Interviewer: The target is phosphoribosyl-AMP cyclohydrolase from Calditrichota bacterium: MSFLRKKKHGSNGHGARQGSGEFVLDDEHQVVLNSRGLVPVVLQDIISDEVLHLGYMDRWALNSTLEEKTVYYYRRSSGRLEKFGEKKGLEYEVKSIKLDRSRRSILMKVLSRDESTVIESSFIHEIEVLTER

The starting antibody Fv is: VH: EVQLQESGPSLVKPSQTLSLTCSVTGDSITHFWLSWIRKFPGNKLEYMGYISISGRTSYHPSLKSRISITRDTSKNQHYLQLSSVTTEDTATYYCANIYFDYWGEGTLVTVSA VL: DIVLTQSPATLSVTPGDSVSLSCRASQSVSNMLHWYQQKSHESPRLLIKYASNLESGIPSRFSGSGSGTDFTLSINSVETEDFGMYFCQQGYTNVLTFGGGTKLEIK

A model of the two together, with the target as the first chain:
């Protein structure tokens, strides 16, 4: 069942912003897509608050993610839609969606559908930040 | 590289079901979305529908009562079925991915008594 | 359905001419308008995605512009291999639609 009701067009995007687009989420909300039709999406585990991934969604990834409540993203290196976590046998359910102030990025809180979940973040390379104390 | 190839009968009688196969090489069909498009005499293109990587389908509303898109992941093939055809279904049929950057060669299907 | 109206229907030119092909949508499709070339006996070939992004391997003489409802494909200095059909396509709605095409032919 889709998160979205039948949409109507907003009043923005009347040709003033060369190279940007929009995706309508519901009657009151849209997200701004860049010139390649993409929006950055941060995925965060709702249980641990661990940031799992920064990825990109196009209109097809957004549509599928919202309709199936399962995270799909656009892999820029392959030009393909992919289900987040599939290579590790994992599937993530969308539990909440927030837009940043400018509507140019998305925060999705997600929950693994598999009870044997291992929390794995793509943010694996730690850089030491030195602080004096 | 990904390649798509349509196959099936070139002639179908009115009221029968048109059945086509899209064979995919170079990548698994579980990794991309397949669509079907047809080109009528006179160069008019019509999007017909798609099947997603999860197996969900979406069809053009004008075809919804007659169309079925299915797949067999073990054969790496997608299938189009269009029932109750008429001469107005005569067209060249293409399979393509959802971004339309990969197309099959197309196959002409004539619907004639 | 979003209707895409392409003009002109036929454009007769001499190699070396520069041309512009128009696509007008019945409602806004934001930047989600794509252009294809189809030569005789060939499959469609993607040229431009998202109004202005040239697909890899397409010659730089092709360019696209526009947003919302009015879009243009431009060919700077037409070459003999460019003759054929040109189609626009909107990807804004789930019911994808194509324009009726512009035939680019030798004069």
């Amino acid at each position: 069942m889709s998160f979205l009701r039948k949409k109507k067009h907003g009043s923005n995007g009347h040709g003033a912003r060369q190279g940007s687009g929009e995706f309508v989420l519901d009657d009151e909300h849209q997200v701004v897509l860049n010139s390649r039709g993409l929006v950055p999406v941060v995925l965060q585990d709702i249980i641990s608050d661990e940031v799992l991934h920064l990825g990109y969604m196009d209109r097809w990834a957004l549509n599928s993610t919202l309709e199936e409540k399962t995270v799909y993203y656009y892999r820029r290196s392959s030009g393909r839609l992919e289900k987040f976590g599939e290579k590790k046998g994992l599937e993530y359910e969308v539990k909440s969606i927030k837009l940043d102030r400018s509507r140019r990025s998305i925060l999705m809180k997600v929950l693994s559908r598999d009870e044997s979940t291992v929390i794995e973040s793509s943010f694996i390379h730690e850089i030491e930040v030195l602080t004096e104390r | 590289e990904v390649q798509l190839q349509e196959s099936g009968p070139s002639l179908v009688k009115p009221s029968q079901t048109l059945s086509l196969t899209c064979s995919v090489t170079g990548d698994s069909i579980t990794h991309f979305w397949l669509s079907w498009i047809r080109k009528f005499p006179g160069n008019k293109l019509e999007y017909m529908g798609y099947i997603s990587i999860s197996g969900r389908t979406s069809y053009h509303p004008s075809l919804k009562s007659r169309i079925s898109i299915t797949r067999d992941t073990s054969k790496n093939q997608h299938y189009l079925q269009l029932s109750s055809v008429t001469t107005e279904d005569t067209a060249t049929y293409y399979c393509a991915n959802i971004y339309f950057d990969y197309w099959g060669e197309g196959t002409l299907v004539t619907v004639s008594a | 359905d979003i209707v895409l109206t392409q003009s002109p229907a036929t454009l007769s030119v001499t190699p070396g001419d520069s041309v512009s092909l128009s696509c007008r949508a019945s409602q806004s499709v934001s930047n989600m308008l794509h252009w294809y070339q189809q030569k005789s006996h060939e499959s469609p070939r993607l040229l431009i995605k998202y109004a202005s992004n040239l697909e890899s391997g397409i010659p730089s003489r092709f360019s696209g512009s526009g947003s919302g409802t009015d879009f243009t494909l431009s060919i700077n200095s037409v070459e003999t291999e460019d003759f054929g059909m040109y189609f626009c396509q909107q990807g804004y709605t789930n019911v994808l639609t194509f324009g009726g095409g512009t035939k680019l032919e030798i004069k």

Designer: Every structure and outcome here is a computed prediction, not a measurement.

Interviewer: Numbering each chain sequentially, with only binder residues marked VH or VL, what do VH Phe32Glu, VL Tyr50Glu and VL Tyr92Lys do?

Designer: VH Phe32 grazes the target's Arg80, VL Tyr50 rests against Arg36 and Gly37, and VL Tyr92 hydrogen-bonds to Glu22 and Arg59. The design ranks far worse. No reliable pose emerges, though replacing three rings with charges may cost too much packing.

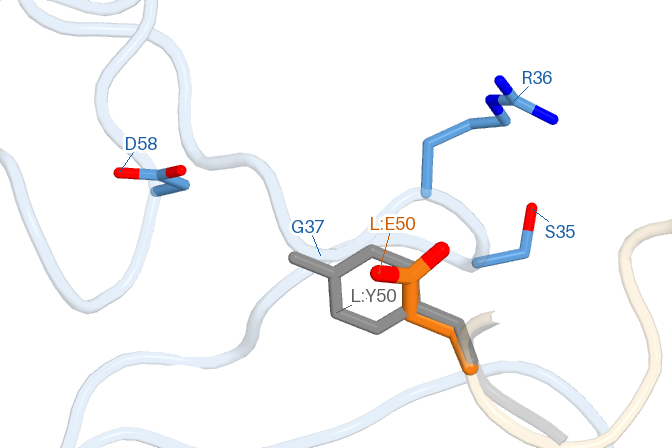
VL Tyr50Glu overlaid on the earlier pose, with the old side chain gray, the new orange, and target residues including Arg36 and Gly37 blue. Each close-up shows one of several predicted models, with close polar atoms joined by dashes; the description keeps to bonds found in a majority of the models.

Interviewer: What about VH Tyr99Asn with VL Asn53Ser?

Designer: VH Tyr99 hydrogen-bonds to Asp58 and lies against Trp60 and Tyr74; VL Asn53 bonds to Ser35's backbone. The modelled interaction gets much weaker. Serine preserves its bond, but VH Asn99 only hydrogen-bonds to Trp60, suggesting that the ring and the Asp58 bond matter.

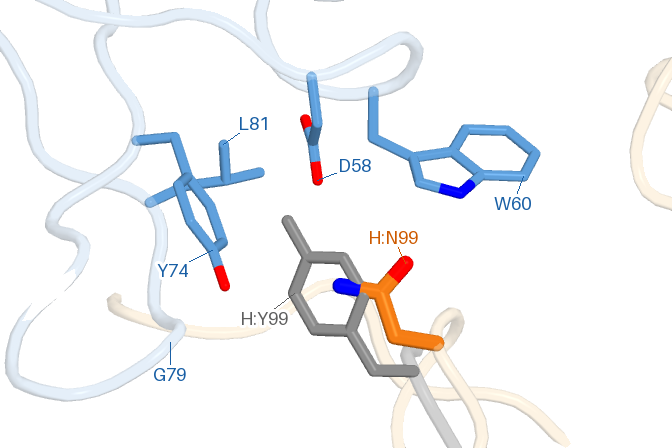
VH Tyr99Asn with target Asp58, Trp60 and Tyr74.

Interviewer: And VH Tyr102Glu with VL Met32Tyr?

Designer: VH Tyr102 brushes Arg80, while VL Met32 nestles against Leu33 and Arg59. This ranks lower. The glutamate forms a salt bridge with Arg80, but the new tyrosine only skims the target, perhaps fitting less well than flexible methionine.

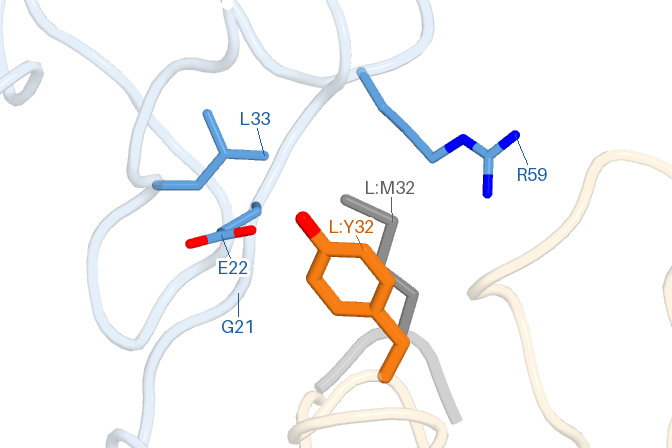
VL Met32Tyr with target Glu22, Leu33 and Arg59.

Interviewer: How about VH Tyr99Phe, VL Tyr50Asn and VL Asn53Trp?

Designer: The originals supply the Asp58 bond, the Arg36 packing and the Ser35 bond, respectively. The design ranks far lower and cannot be placed confidently. Phenylalanine lacks the hydroxyl for Asp58, but any of these changes could contribute.

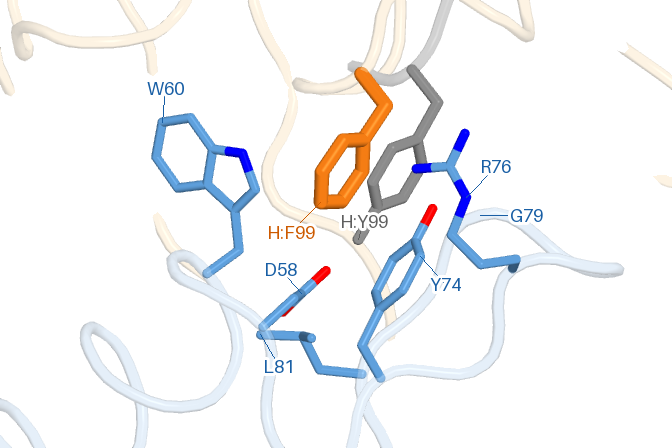
VH Tyr99Phe with target Asp58, Trp60 and Tyr74.

Interviewer: What happens with VH Asn97Tyr, VL Lys49Glu and VL Ser52Thr?

Designer: None of the old residues touches the target consistently. The modelled interaction gets weaker. VL Glu49 gains a salt bridge to Arg76 and VH Tyr97 grazes Gly79, so the contacts don't explain the drop.

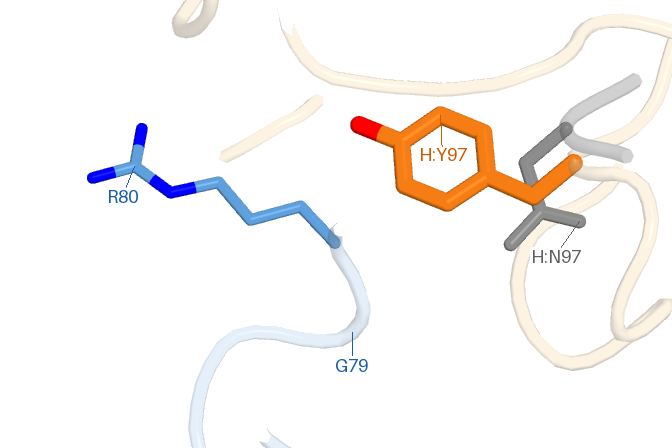
VH Asn97Tyr with target Gly79 and Arg80.

Interviewer: And VH Trp33Tyr with VH Tyr99His?

Designer: VH Trp33 lies against Trp60, Ser64 and Leu81; VH Tyr99 contacts Asp58, Trp60 and Tyr74. This ranks better and becomes the baseline. VH Tyr33 retains the packing and adds hydrogen bonds to Asn63, Ser64 and Trp60's backbone, while histidine still offers a ring and bonds to Asp58. The added hydroxyl plausibly suits this helix's polar groups, though neither change is isolated.

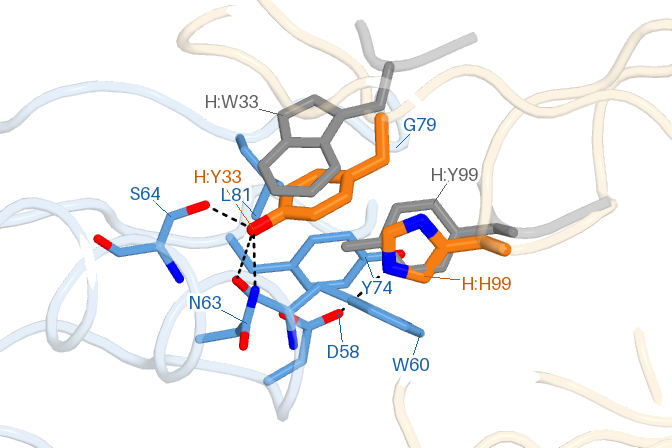
VH Trp33Tyr and VH Tyr99His with target Asp58, Trp60, Asn63 and Ser64.

Interviewer: What do VH Tyr33Phe, VH Ile53Tyr and VH Ser54Asn do?

Designer: VH Tyr33 makes those helix bonds, VH Ile53 touches Ser64, Tyr72 and Leu81, and VH Ser54 bonds to Glu68. The result ranks far worse, with no dependable pose. The missing hydroxyl and crowding at VH position 53 are possible causes.

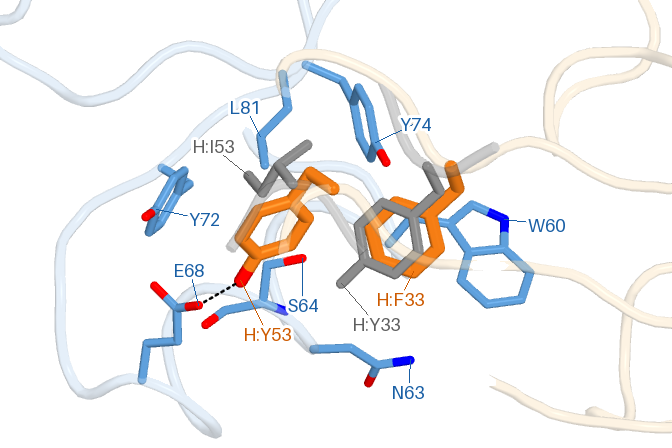
VH Tyr33Phe and VH Ile53Tyr with target Trp60, Ser64 and Tyr72.

Interviewer: How about VH Leu34Trp, VL Ser52Lys and VL Gly91Ser?

Designer: Only VL Gly91 has a steady contact, from its backbone to Arg59. The design ranks higher, and all three changes carry forward. Serine keeps that bond and the others still make no lasting contact, leaving the gain unexplained.

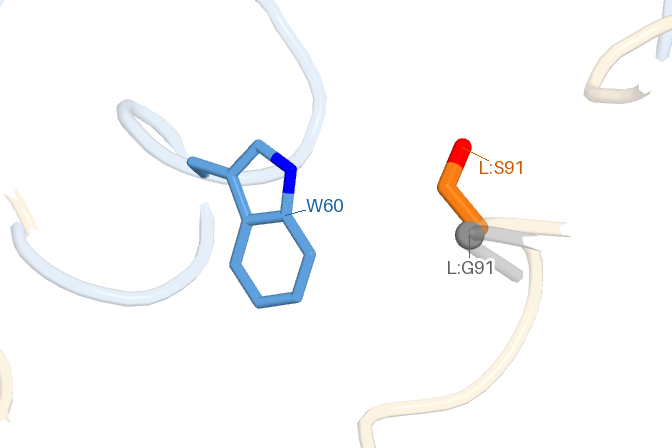
VL Gly91Ser with target Trp60.

Interviewer: And VH Thr30Lys with VH Ile53Val?

Designer: VH Thr30 has no regular partner; VH Ile53 meets Ser64, Tyr72 and Leu81. The modelled interaction gets stronger, making this the baseline. Lysine forms a salt bridge with Glu86, while the smaller valine keeps Tyr72 and Leu81. The charge pair, an easier fit, or both may help.

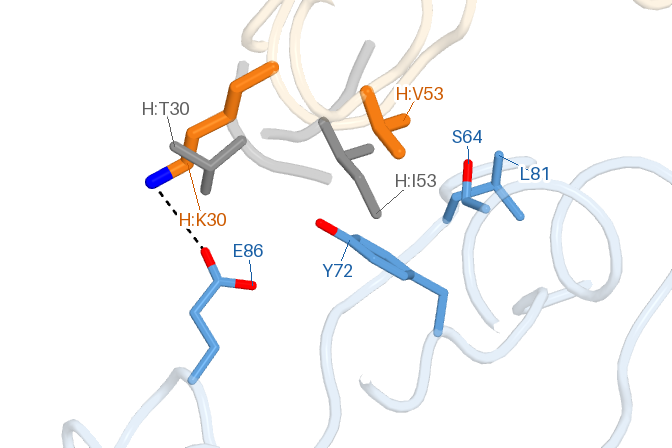
VH Ile53Val and VH Thr30Lys with target Tyr72, Leu81 and Glu86.

Interviewer: What about VH Phe32Leu with VL Tyr92Phe?

Designer: VH Phe32 now rests on Gly79 and Arg80, and VL Tyr92's backbone bonds to Arg59. This pair ranks far lower. The backbone bond survives, but leucine scarcely reaches its neighbours, and VH Arg56 loses its bond to Glu67. Lost ring packing is a plausible contributor.

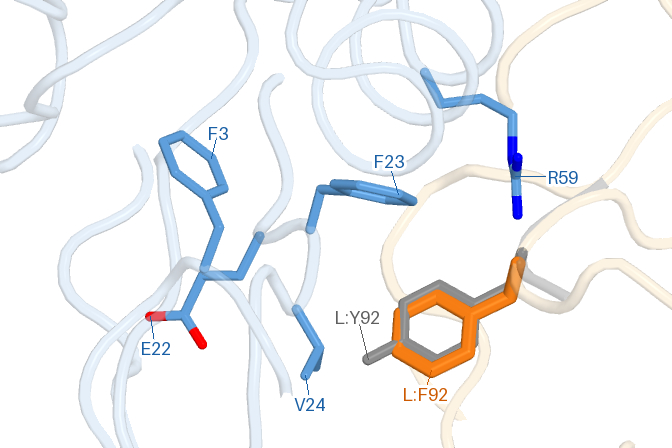
VL Tyr92Phe with target Glu22, Phe23 and Arg59.

Interviewer: And VH Phe32Asp with VH Tyr50Arg?

Designer: The phenylalanine covers Gly79 and Arg80; the tyrosine leans on Trp60. The modelled interaction gets much weaker. Aspartate forms a salt bridge with Arg80, but the pose shifts and VH Tyr33 loses its Trp60 bond. The new arginine still touches Trp60 but sits near Arg59, which probably repels it.

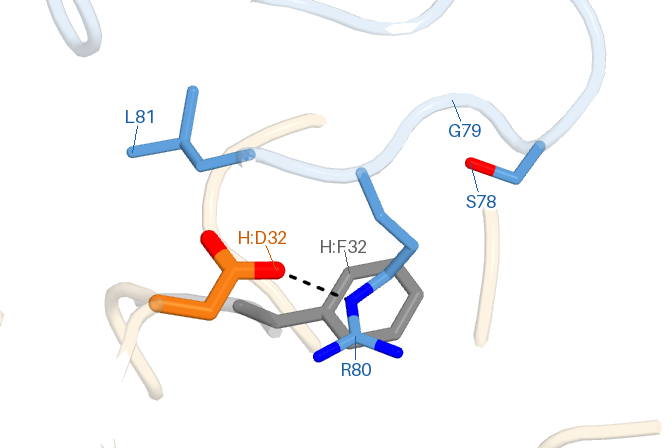
VH Phe32Asp with target Gly79, Arg80 and Leu81.

Interviewer: What happens with VH Tyr33Lys and VH Tyr50Asp?

Designer: Both tyrosines press against Trp60, and VH Tyr33 also bonds along its helix. The design ranks far worse. The binder shifts and neither replacement holds a contact, suggesting that these rings help seat it.

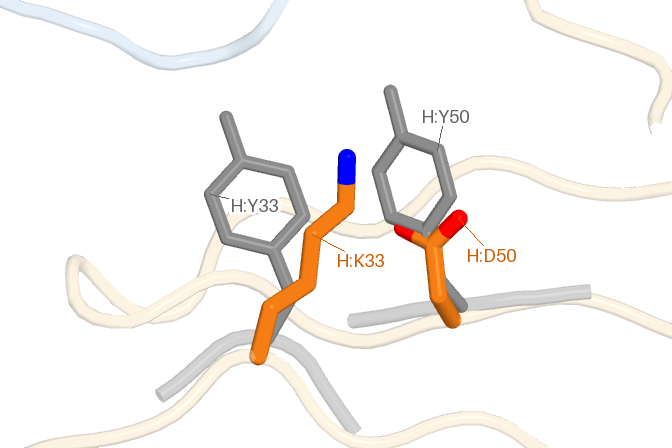
VH Tyr33Lys and VH Tyr50Asp, with the old binder overlaid on the new pose and no target residue near enough to draw.

Interviewer: How about VL Ser28Ala with VL Ser91Asp?

Designer: VL Ser28 lacks a steady contact, and VL Ser91's backbone bonds to Arg59. The ranking is essentially unchanged, so the baseline stays. Alanine touches Gln18, and aspartate keeps the Arg59 bond, whose reliance on the backbone may explain the tolerance.

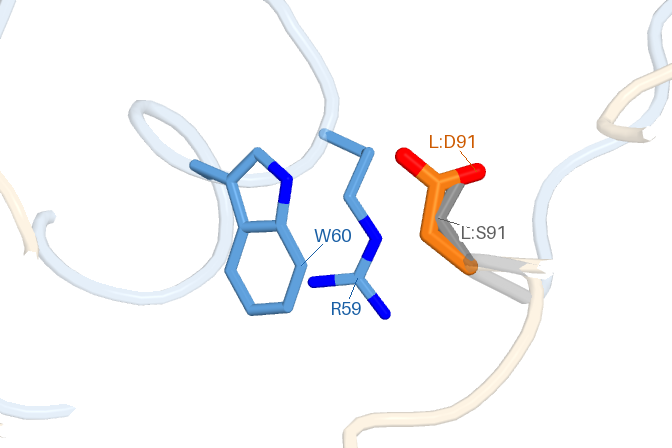
VL Ser91Asp with target Arg59 and Trp60.

Interviewer: And VH Phe32Trp, VH Val53Asp and VL Asn53Ser?

Designer: VH Phe32 contacts Gly79 and Arg80, VH Val53 contacts Tyr72 and Leu81, and VL Asn53 bonds to Ser35. This combination ranks far lower. Tryptophan and serine keep those partners. Aspartate hydrogen-bonds to Ser64 and Tyr72, but its charge, near Glu68 and hydrophobic Leu81, is probably costly.

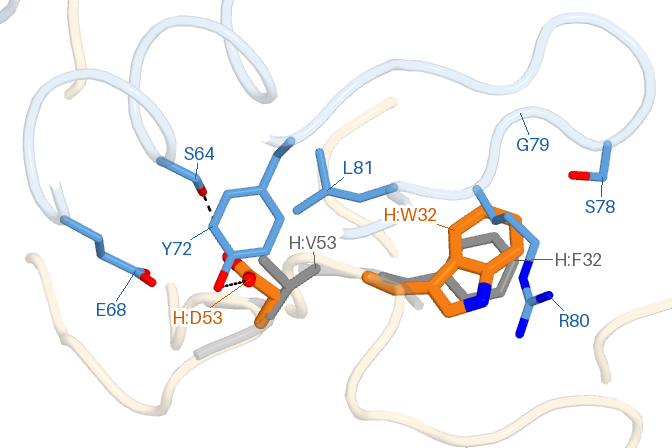
VH Val53Asp and VH Phe32Trp with target Glu68, Tyr72, Arg80 and Leu81.

Interviewer: What do VH Tyr33Gly, VH Arg56Gln and VL Tyr92Asn do?

Designer: VH Tyr33 engages the Trp60 helix, VH Arg56 bonds to Glu67's backbone and pairs with Glu68, and VL Tyr92 bonds to Arg59. The modelled interaction gets far weaker. In a shifted pose, glycine holds nothing, glutamine only rests against Glu67, and asparagine merely brushes the target. These losses likely add up.

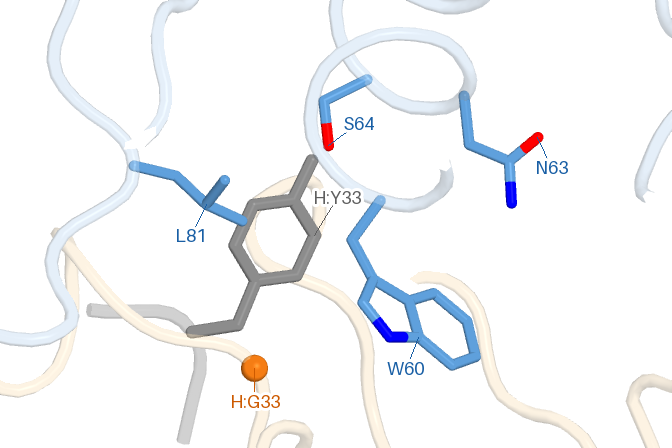
VH Tyr33Gly with target Trp60, Asn63, Ser64 and Leu81.

Interviewer: Which design is best overall?

Designer: The one carrying Thr30Lys, Trp33Tyr, Leu34Trp, Ile53Val and Tyr99His in VH, with Ser52Lys and Gly91Ser in VL. It ranks far better than the start, with a confidently predicted interface: VH: EVQLQESGPSLVKPSQTLSLTCSVTGDSIKHFYWSWIRKFPGNKLEYMGYISVSGRTSYHPSLKSRISITRDTSKNQHYLQLSSVTTEDTATYYCANIHFDYWGEGTLVTVSA VL: DIVLTQSPATLSVTPGDSVSLSCRASQSVSNMLHWYQQKSHESPRLLIKYAKNLESGIPSRFSGSGSGTDFTLSINSVETEDFGMYFCQQSYTNVLTFGGGTKLEIK

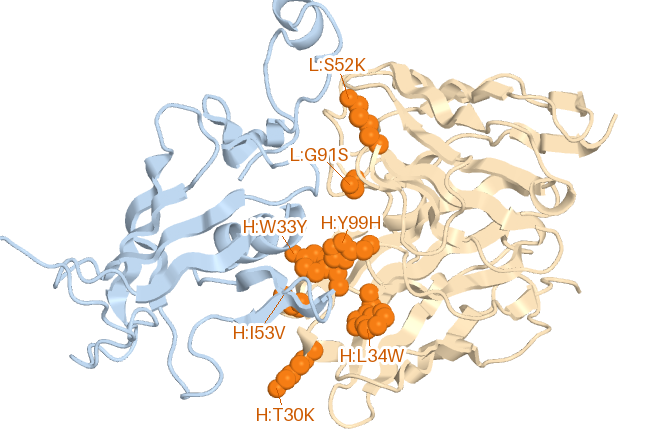
The final complex, with the target pale blue, the binder pale orange and changed side chains as orange spheres.

Interviewer: What does this target want from a binder?

Designer: The predictions favor rings around Trp60, especially ones that also hydrogen-bond: VH Tyr33 to the helix and VH His99 to Asp58, alongside VH Tyr50's packing. They favor VH Phe32 against Gly79 and Arg80, and small, hydrophobic VH Val53 against Tyr72 and Leu81. Opposite charges pair VH Asp27 with Arg80, VH Lys30 with Glu86, and VH Arg56 with Glu68. VL Met32 and VL Tyr50 add packing, while VL positions 91 and 92 offer backbone bonds to Arg59.

They disfavor stripping those rings, or placing like charges near Arg59 or Glu68, and a new salt bridge does not guarantee improvement. Because the changes come in groups, each single-position preference remains an inference.